The starting design is a nanobody modelled against an ERCC4 domain-containing protein, which it meets with CDR2, CDR3 and part of its framework.

Target sequence: MLLISKKKGAMTNKYTVIQDTREQDGWFFSPYDRCEGMEVATMNTGDYTIKGYEEVVCIERKASVSELAMNLGRKKGPFQNEMERMKSFPFSFLILEFDMEHLLKYPEGSRVPNKSRSKVKVTGKYLLKCLMEFQIWYETKILFCGNKQNAFLVCNSIFKRLAELFNEESDDKKGYDRLDF

Starting nanobody: EVQVVESGGGLVQPGGSLRLSCAASGFSSTKRITLMAWYRQAPGNQHERVAIILENGFAFYRDSVKGRFTISRDNAKNTGYLQMNSLKSEDTAVYYCATVIGNIYSARDTKKYWGQGTQVTVSS

The predicted pose of the binder on its target:
Amino acid sequence: MLLISKKKGAMTNKYTVIQDTREQDGWFFSPYDRCEGMEVATMNTGDYTIKGYEEVVCIERKASVSELAMNLGRKKGPFQNEMERMKSFPFSFLILEFDMEHLLKYPEGSRVPNKSRSKVKVTGKYLLKCLMEFQIWYETKILFCGNKQNAFLVCNSIFKRLAELFNEESDDKKGYDRLDF
Amino acid sequence: EVQVVESGGGLVQPGGSLRLSCAASGFSSTKRITLMAWYRQAPGNQHERVAIILENGFAFYRDSVKGRFTISRDNAKNTGYLQMNSLKSEDTAVYYCATVIGNIYSARDTKKYWGQGTQVTVSS
């Protein structure tokens, strides 16, 4: 029997991305290399996952500081519930299409009128406090990617590494002799 | 047609043990079980995920069962197991097996299948 009749990972490193039906102006995963493309389906938690691993992988995308500010203001209850649900996923990430400097300046540069900015309760310092609390309490991995293109690249890299991990033999199996013939 | 069948439920005293089995069948040899998971639902509660095991043997557990439950699988038999030790009254629920079955050449045609459930009752 040939020891190399089936190379690990050659046929199982591929992945199909699932995008939630409610995702607006998000990323597009076209077929290329290991990515087989993207399907749209209703997801209970998060914006993106890997098909076949919807119970394992959860990606939440935030496109702007203003979007995050809304989640932590008017929509705080629902957003906290989603972060709590994300804790149950072995691999969960909050991927931000902005950097920390842009976050800390909020509401500067937002659509909030200058004369109304002194009345804004949700500020950059408050947003950072909340993100750090989520990282501590829900253990969600938070990534400041700076822009949409880099956020997509980071997300795609995560999916590639997870596909590799999912096909890697566990330590429990590494002790098994595959019967060299 | 794909079938998923749980077995091994029953009545047990607190501190006891049970072993649940989940057998999947009715799919072509070009497909594999990419993961198996156990869920449970007590009356009046939502489903909660108990354990997941991947094809490569990596396992993940709900915090409340870590150290007491062990998930395993036999890929040759398309069967998974949940060994439940040190059972508590709060473990009383209907336990459901979920299997994700996909094409071994790609993850593209992957589907999730549920069993009908098996009752576990932990009571004096």

Residues are numbered sequentially along each chain, not by an antibody scheme. The binder's Y39, R49 and K112 surround target E55 with hydrogen bonds and salt bridges. In CDR2, I52, L54, F58 and F60 cover a largely hydrophobic surface that includes target Y53, V56, P90, F91, L165 and F166, while CDR3 lies along target E36, K51 and G52. All structures and outcomes here are computed predictions, untested by experiment.

How is binding affected by swapping the binder's E to Y at position 55? Negatively, and severely so, in the prediction. This CDR2 glutamate only grazes target K173, yet with tyrosine no reliable pose emerges. So faint a contact does not explain the loss. The starting design remains the baseline, the best design so far.

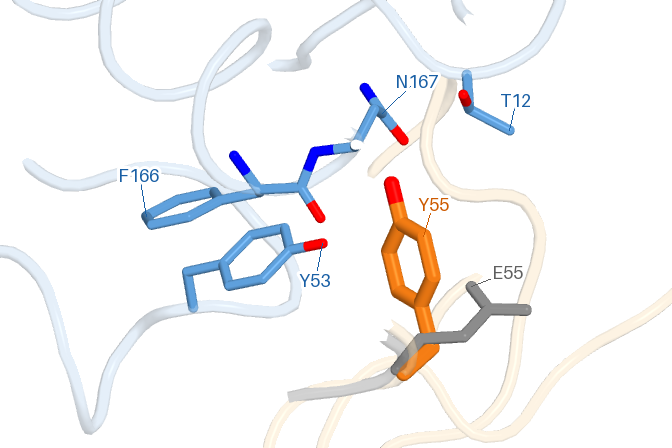
E to Y at binder position 55, overlaid on the earlier pose near target T12, Y53, F166 and N167, with the old side chain gray, the new one orange and target residues blue. Dashes in these pictures mark polar contacts in a single prediction; the text follows the consensus of the predictions, so the two can differ.

Would S to G at position 106 help or hurt the interaction? It is predicted to help. The CDR3 serine hydrogen-bonds to target E36, which glycine only brushes. The pose shifts, and binder N56 and F58 stop resting against target E168 and S170, respectively. Glycine's small size or flexibility may let the loop settle in a way that outweighs these losses. This variant becomes the baseline.

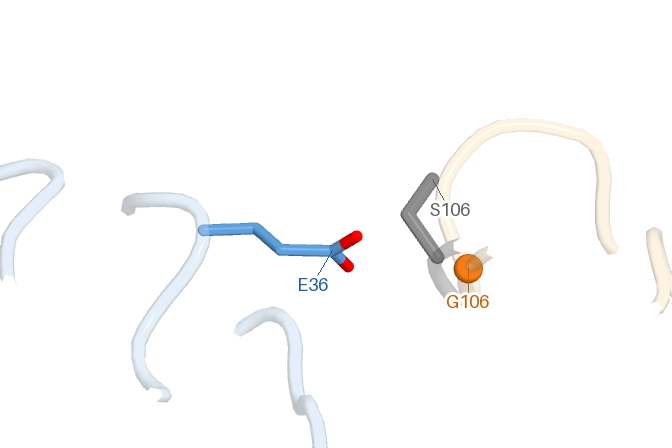
S to G at binder position 106, beside target E36.

Does F to W at position 58 strengthen, weaken or preserve binding? It weakens it greatly, by this estimate. The CDR2 phenylalanine lies against target L165 and K173, whereas the tryptophan variant cannot be placed with confidence. The larger double ring may not fit there, and the swap is dropped.

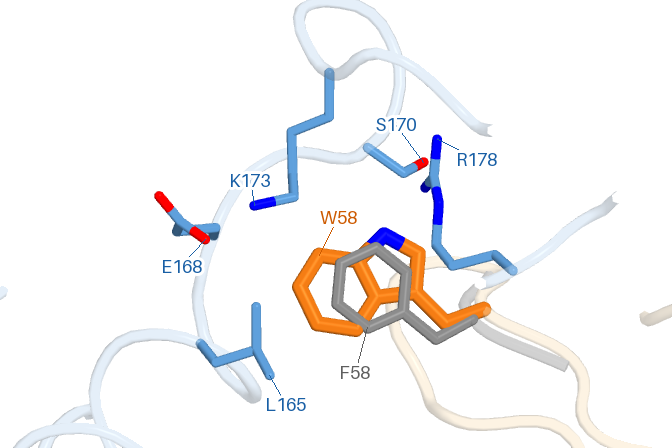
F to W at binder position 58, overlaid on the earlier pose near target L165, S170 and K173.

Does the variant with F to W at position 60 bind less well than the baseline? No, it is predicted to bind about as well. Phenylalanine sits against target P90 and F91, and tryptophan against S88 and P90. Elsewhere, binder L35 gains contact with target Y53, binder F58 with target F91, and binder D63 forms a salt bridge with target K87, while binder A107 loses a backbone hydrogen bond to target E36. This site seems open enough for either ring, and the baseline keeps F60.

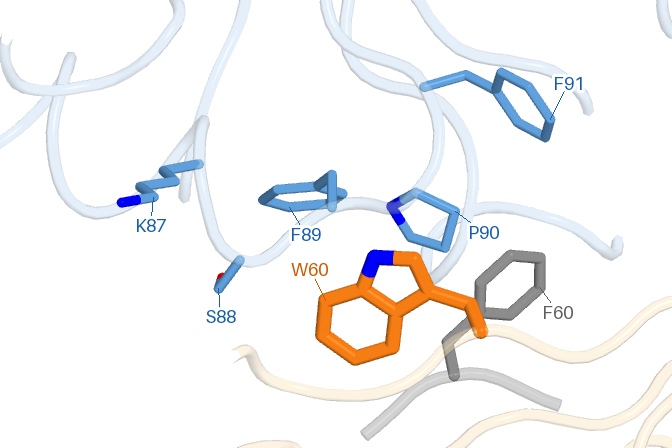
F to W at binder position 60, with target K87, S88, F89, P90 and F91.

Does G to H at position 106 enhance affinity over the baseline? No, predicted affinity is sharply diminished. Glycine makes only glancing contact with target E36, and histidine leaves the binder without a dependable pose. The loop probably passes too close to the target to house a ring, so G106 stays.

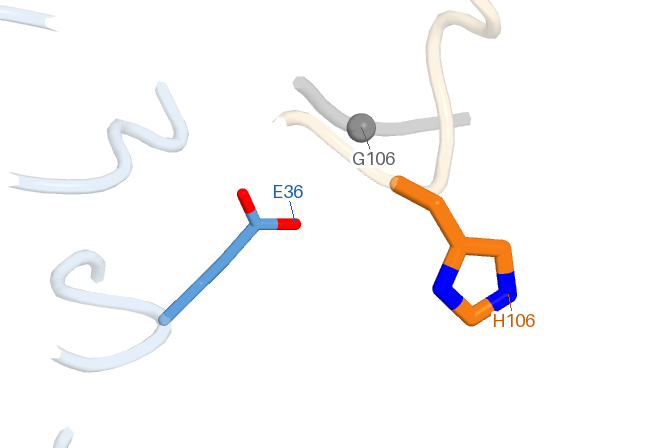
G to H at binder position 106, overlaid on the earlier pose beside target E36.

What does L to F at position 35 do to binding? The predicted effect is strongly negative. This CDR1 leucine lightly touches target G52, Y53 and V56, while the phenylalanine variant has no trustworthy placement. Light contact need not mean spare room, and a rigid aromatic ring may crowd this target loop. Leucine is retained.

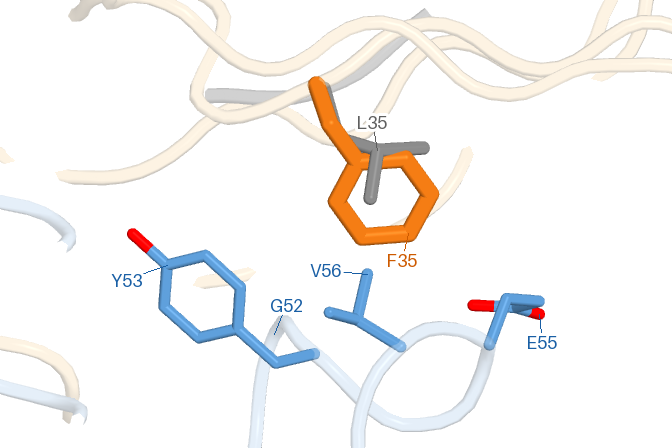
L to F at binder position 35, with target G52, Y53, E55 and V56.

Would I to N at position 52 help or hurt? It is expected to hurt badly. Isoleucine presses against target E55 and V56, and with asparagine the pose becomes uncertain. A polar amide is likely a poor substitute beside valine, since burying it costs hydrogen bonds to water. The baseline is unchanged.

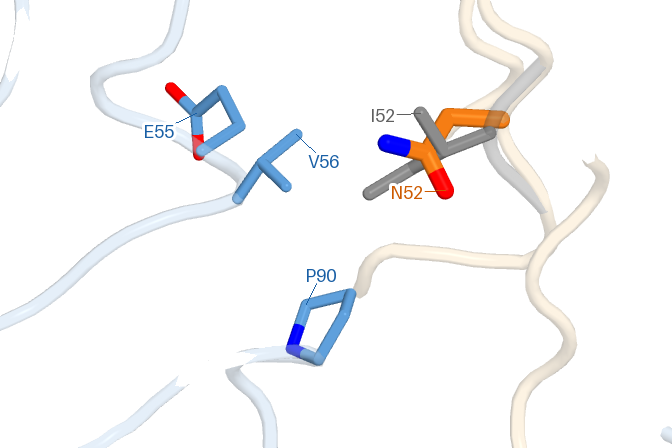
I to N at binder position 52, overlaid on the earlier pose near target E55, V56 and P90.

Is R to Y at position 108 likely to strengthen, weaken or preserve binding? By the computed estimate, it weakens it drastically. The arginine lies along target E36 and hydrogen-bonds to that residue's backbone, while its own backbone bonds to target K51. Tyrosine yields no convincing pose, perhaps because a stiff, neutral ring cannot replace a flexible, positive side chain beside a glutamate. R108 stays.

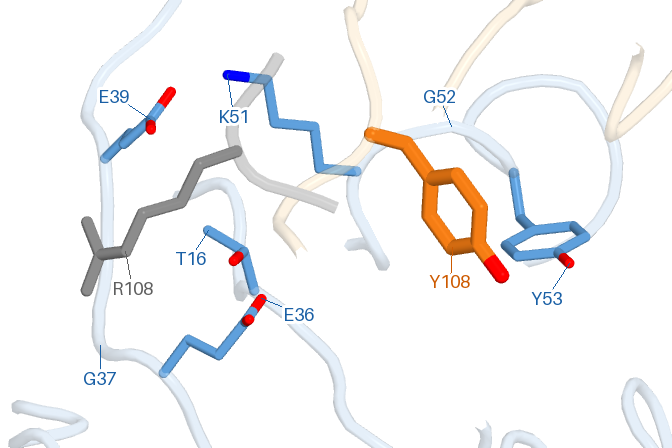
R to Y at binder position 108, overlaid on the earlier pose near target E36, E39 and K51.

Does the variant with L to P at position 35 bind less well than the baseline? Yes, less well, as modelled. Leucine's light contacts with target G52, Y53 and V56 give way to proline packing against Y53, but the pose shifts and binder Y105 loses contact with target M11. Proline's constrained backbone may disturb how the neighbouring loops sit. This swap is also dropped.

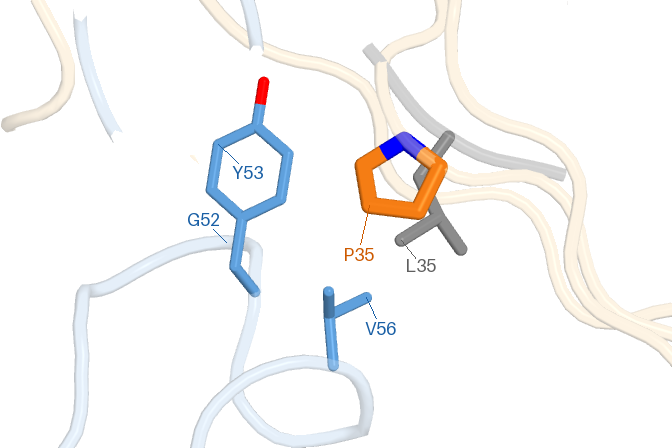
L to P at binder position 35, with target G52, Y53 and V56.

Does N to D at position 103 give enhanced affinity? Yes, predicted affinity is enhanced. Neither residue makes a lasting contact with the target, so the contacts do not explain the gain. The added negative charge might act at a distance or influence the shape of CDR3. The baseline now carries D103 alongside G106.

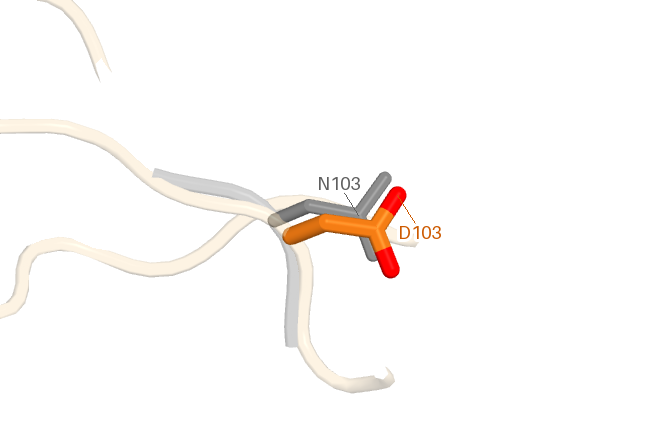
N to D at binder position 103, with no target residue close enough to be drawn.

How is binding affected by E to Y at binder position 55 on this new baseline? Very negatively again, according to the prediction. The glutamate now has no consistent target partner, yet tyrosine still leaves the pose unresolved. The cause may be indirect, through the binder's charge or the shape of CDR2. Glutamate is kept.

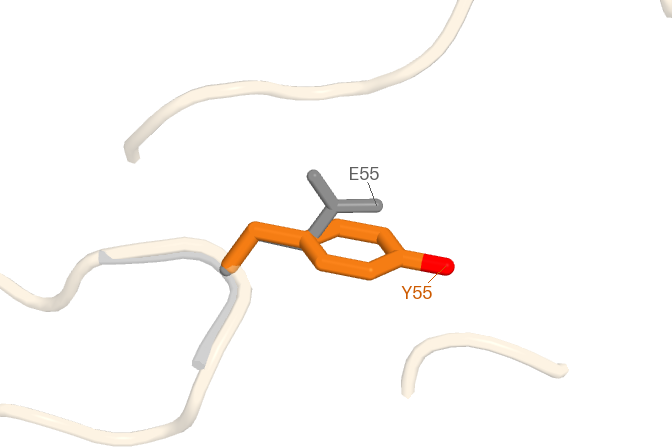
E to Y at binder position 55, overlaid on the earlier pose, with no target residue close enough to be drawn.

Would K to R at position 112 help or hurt the interaction? Neither, really, as computed. Lysine forms a salt bridge with target E55, and arginine's broader charged group reaches both E54 and E55. Binder I52 gains contact with target P90 and binder D63 pairs with target K87, but hydrogen bonds from binder R32 to target N167 and binder Y39 to target E55 disappear. The changes appear to cancel, and K112 stays.

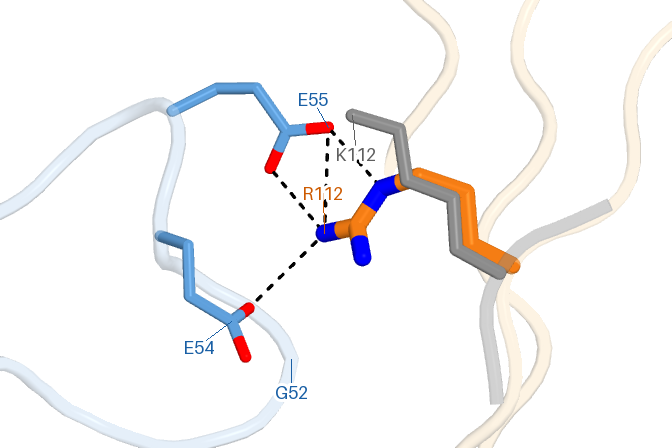
K to R at binder position 112, with target G52, E54 and E55.

Does G to S at position 106 strengthen, weaken or preserve binding? It weakens it, by this prediction. Glycine skims target M11, K14 and E36. Serine restores the hydrogen bond to E36, but binder Y105 no longer rests on target M11. Together with the histidine step, this suggests that smallness matters more here than a hydrogen bond. The baseline keeps glycine.

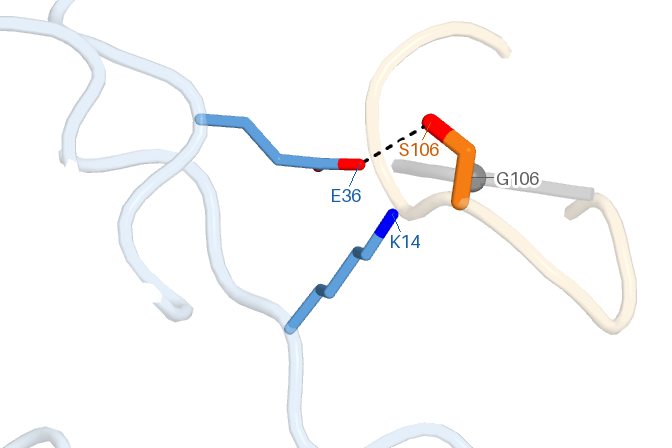
G to S at binder position 106, with target K14 and E36.

Does the variant with F to M at position 58 bind less well than the baseline? No, it is predicted to bind better. Both side chains lean on target L165, so the contacts alone do not separate them. Slender, flexible methionine may fit this helix surface more easily than a ring, which would also agree with tryptophan's poor showing. M58 joins the baseline.

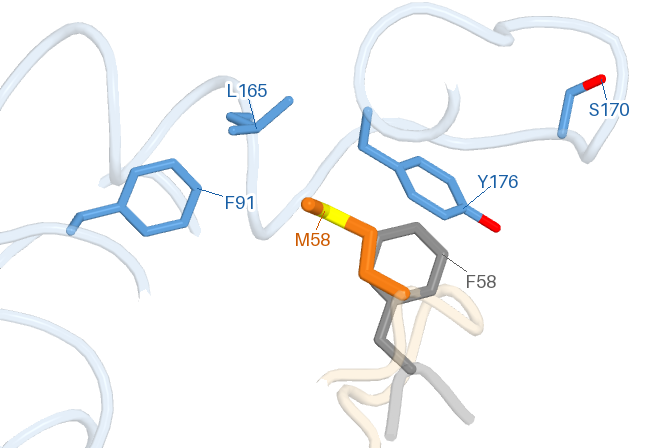
F to M at binder position 58, with target F91, L165, S170 and Y176.

With M58 in place, does K to R at position 112 enhance affinity? No, predicted affinity is comparable. Arginine again adds a salt bridge with target E54 to the one with E55. The pose shifts, however, and the binder loses Y39's hydrogen bond to target E55, A107's packing against target Y15 and R108's backbone bond to target E36. Lysine is retained.

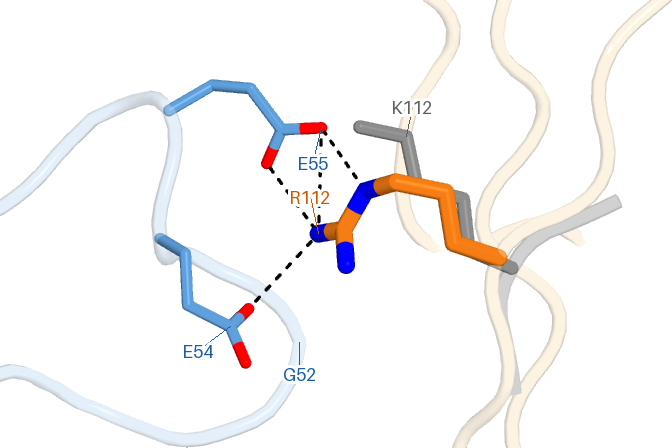
K to R at binder position 112, beside target G52, E54 and E55.

The best design overall combines S to G at position 106, N to D at position 103 and F to M at position 58. It is predicted to bind far better than the start, with a confidently modelled interface.

Its sequence: EVQVVESGGGLVQPGGSLRLSCAASGFSSTKRITLMAWYRQAPGNQHERVAIILENGMAFYRDSVKGRFTISRDNAKNTGYLQMNSLKSEDTAVYYCATVIGDIYGARDTKKYWGQGTQVTVSS

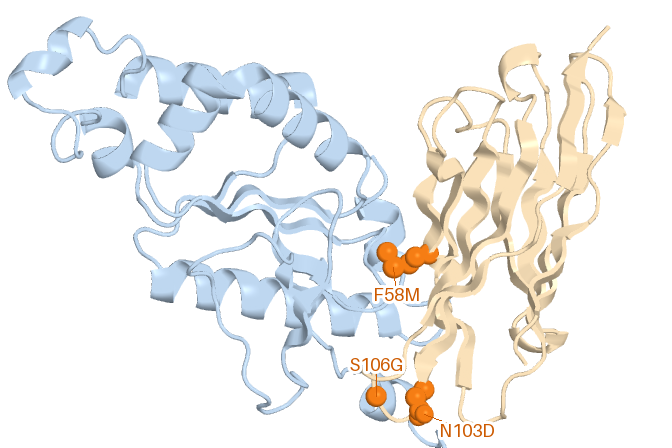
The whole final complex, with the target pale blue, the binder pale orange and the side chains that differ from the start as orange spheres.

Against this target, the predictions favor a binder that meets target E55 with hydrogen-bond donors and positive charge: Y39, R49, and either lysine or arginine at 112. They favor a hydrophobic CDR2 face, with I52 against target E55 and V56, L54 against Y53 and F166, methionine at 58 against L165, and phenylalanine or tryptophan at 60 against P90. Binder N56 adds hydrogen bonds to the target's backbone, though its role, like those of Y39, R49 and L54, rests on modelled contacts alone.

In CDR3, the predictions favor arginine at 108 along target E36 and K51, glycine at 106 and aspartate at 103, with Y105 lying on target M11. They disfavor tyrosine at binder positions 55 and 108, histidine or serine at 106, tryptophan at 58, asparagine at 52, and phenylalanine or proline in place of L35. Added bulk deserves particular caution, even where the existing residue scarcely reaches the target.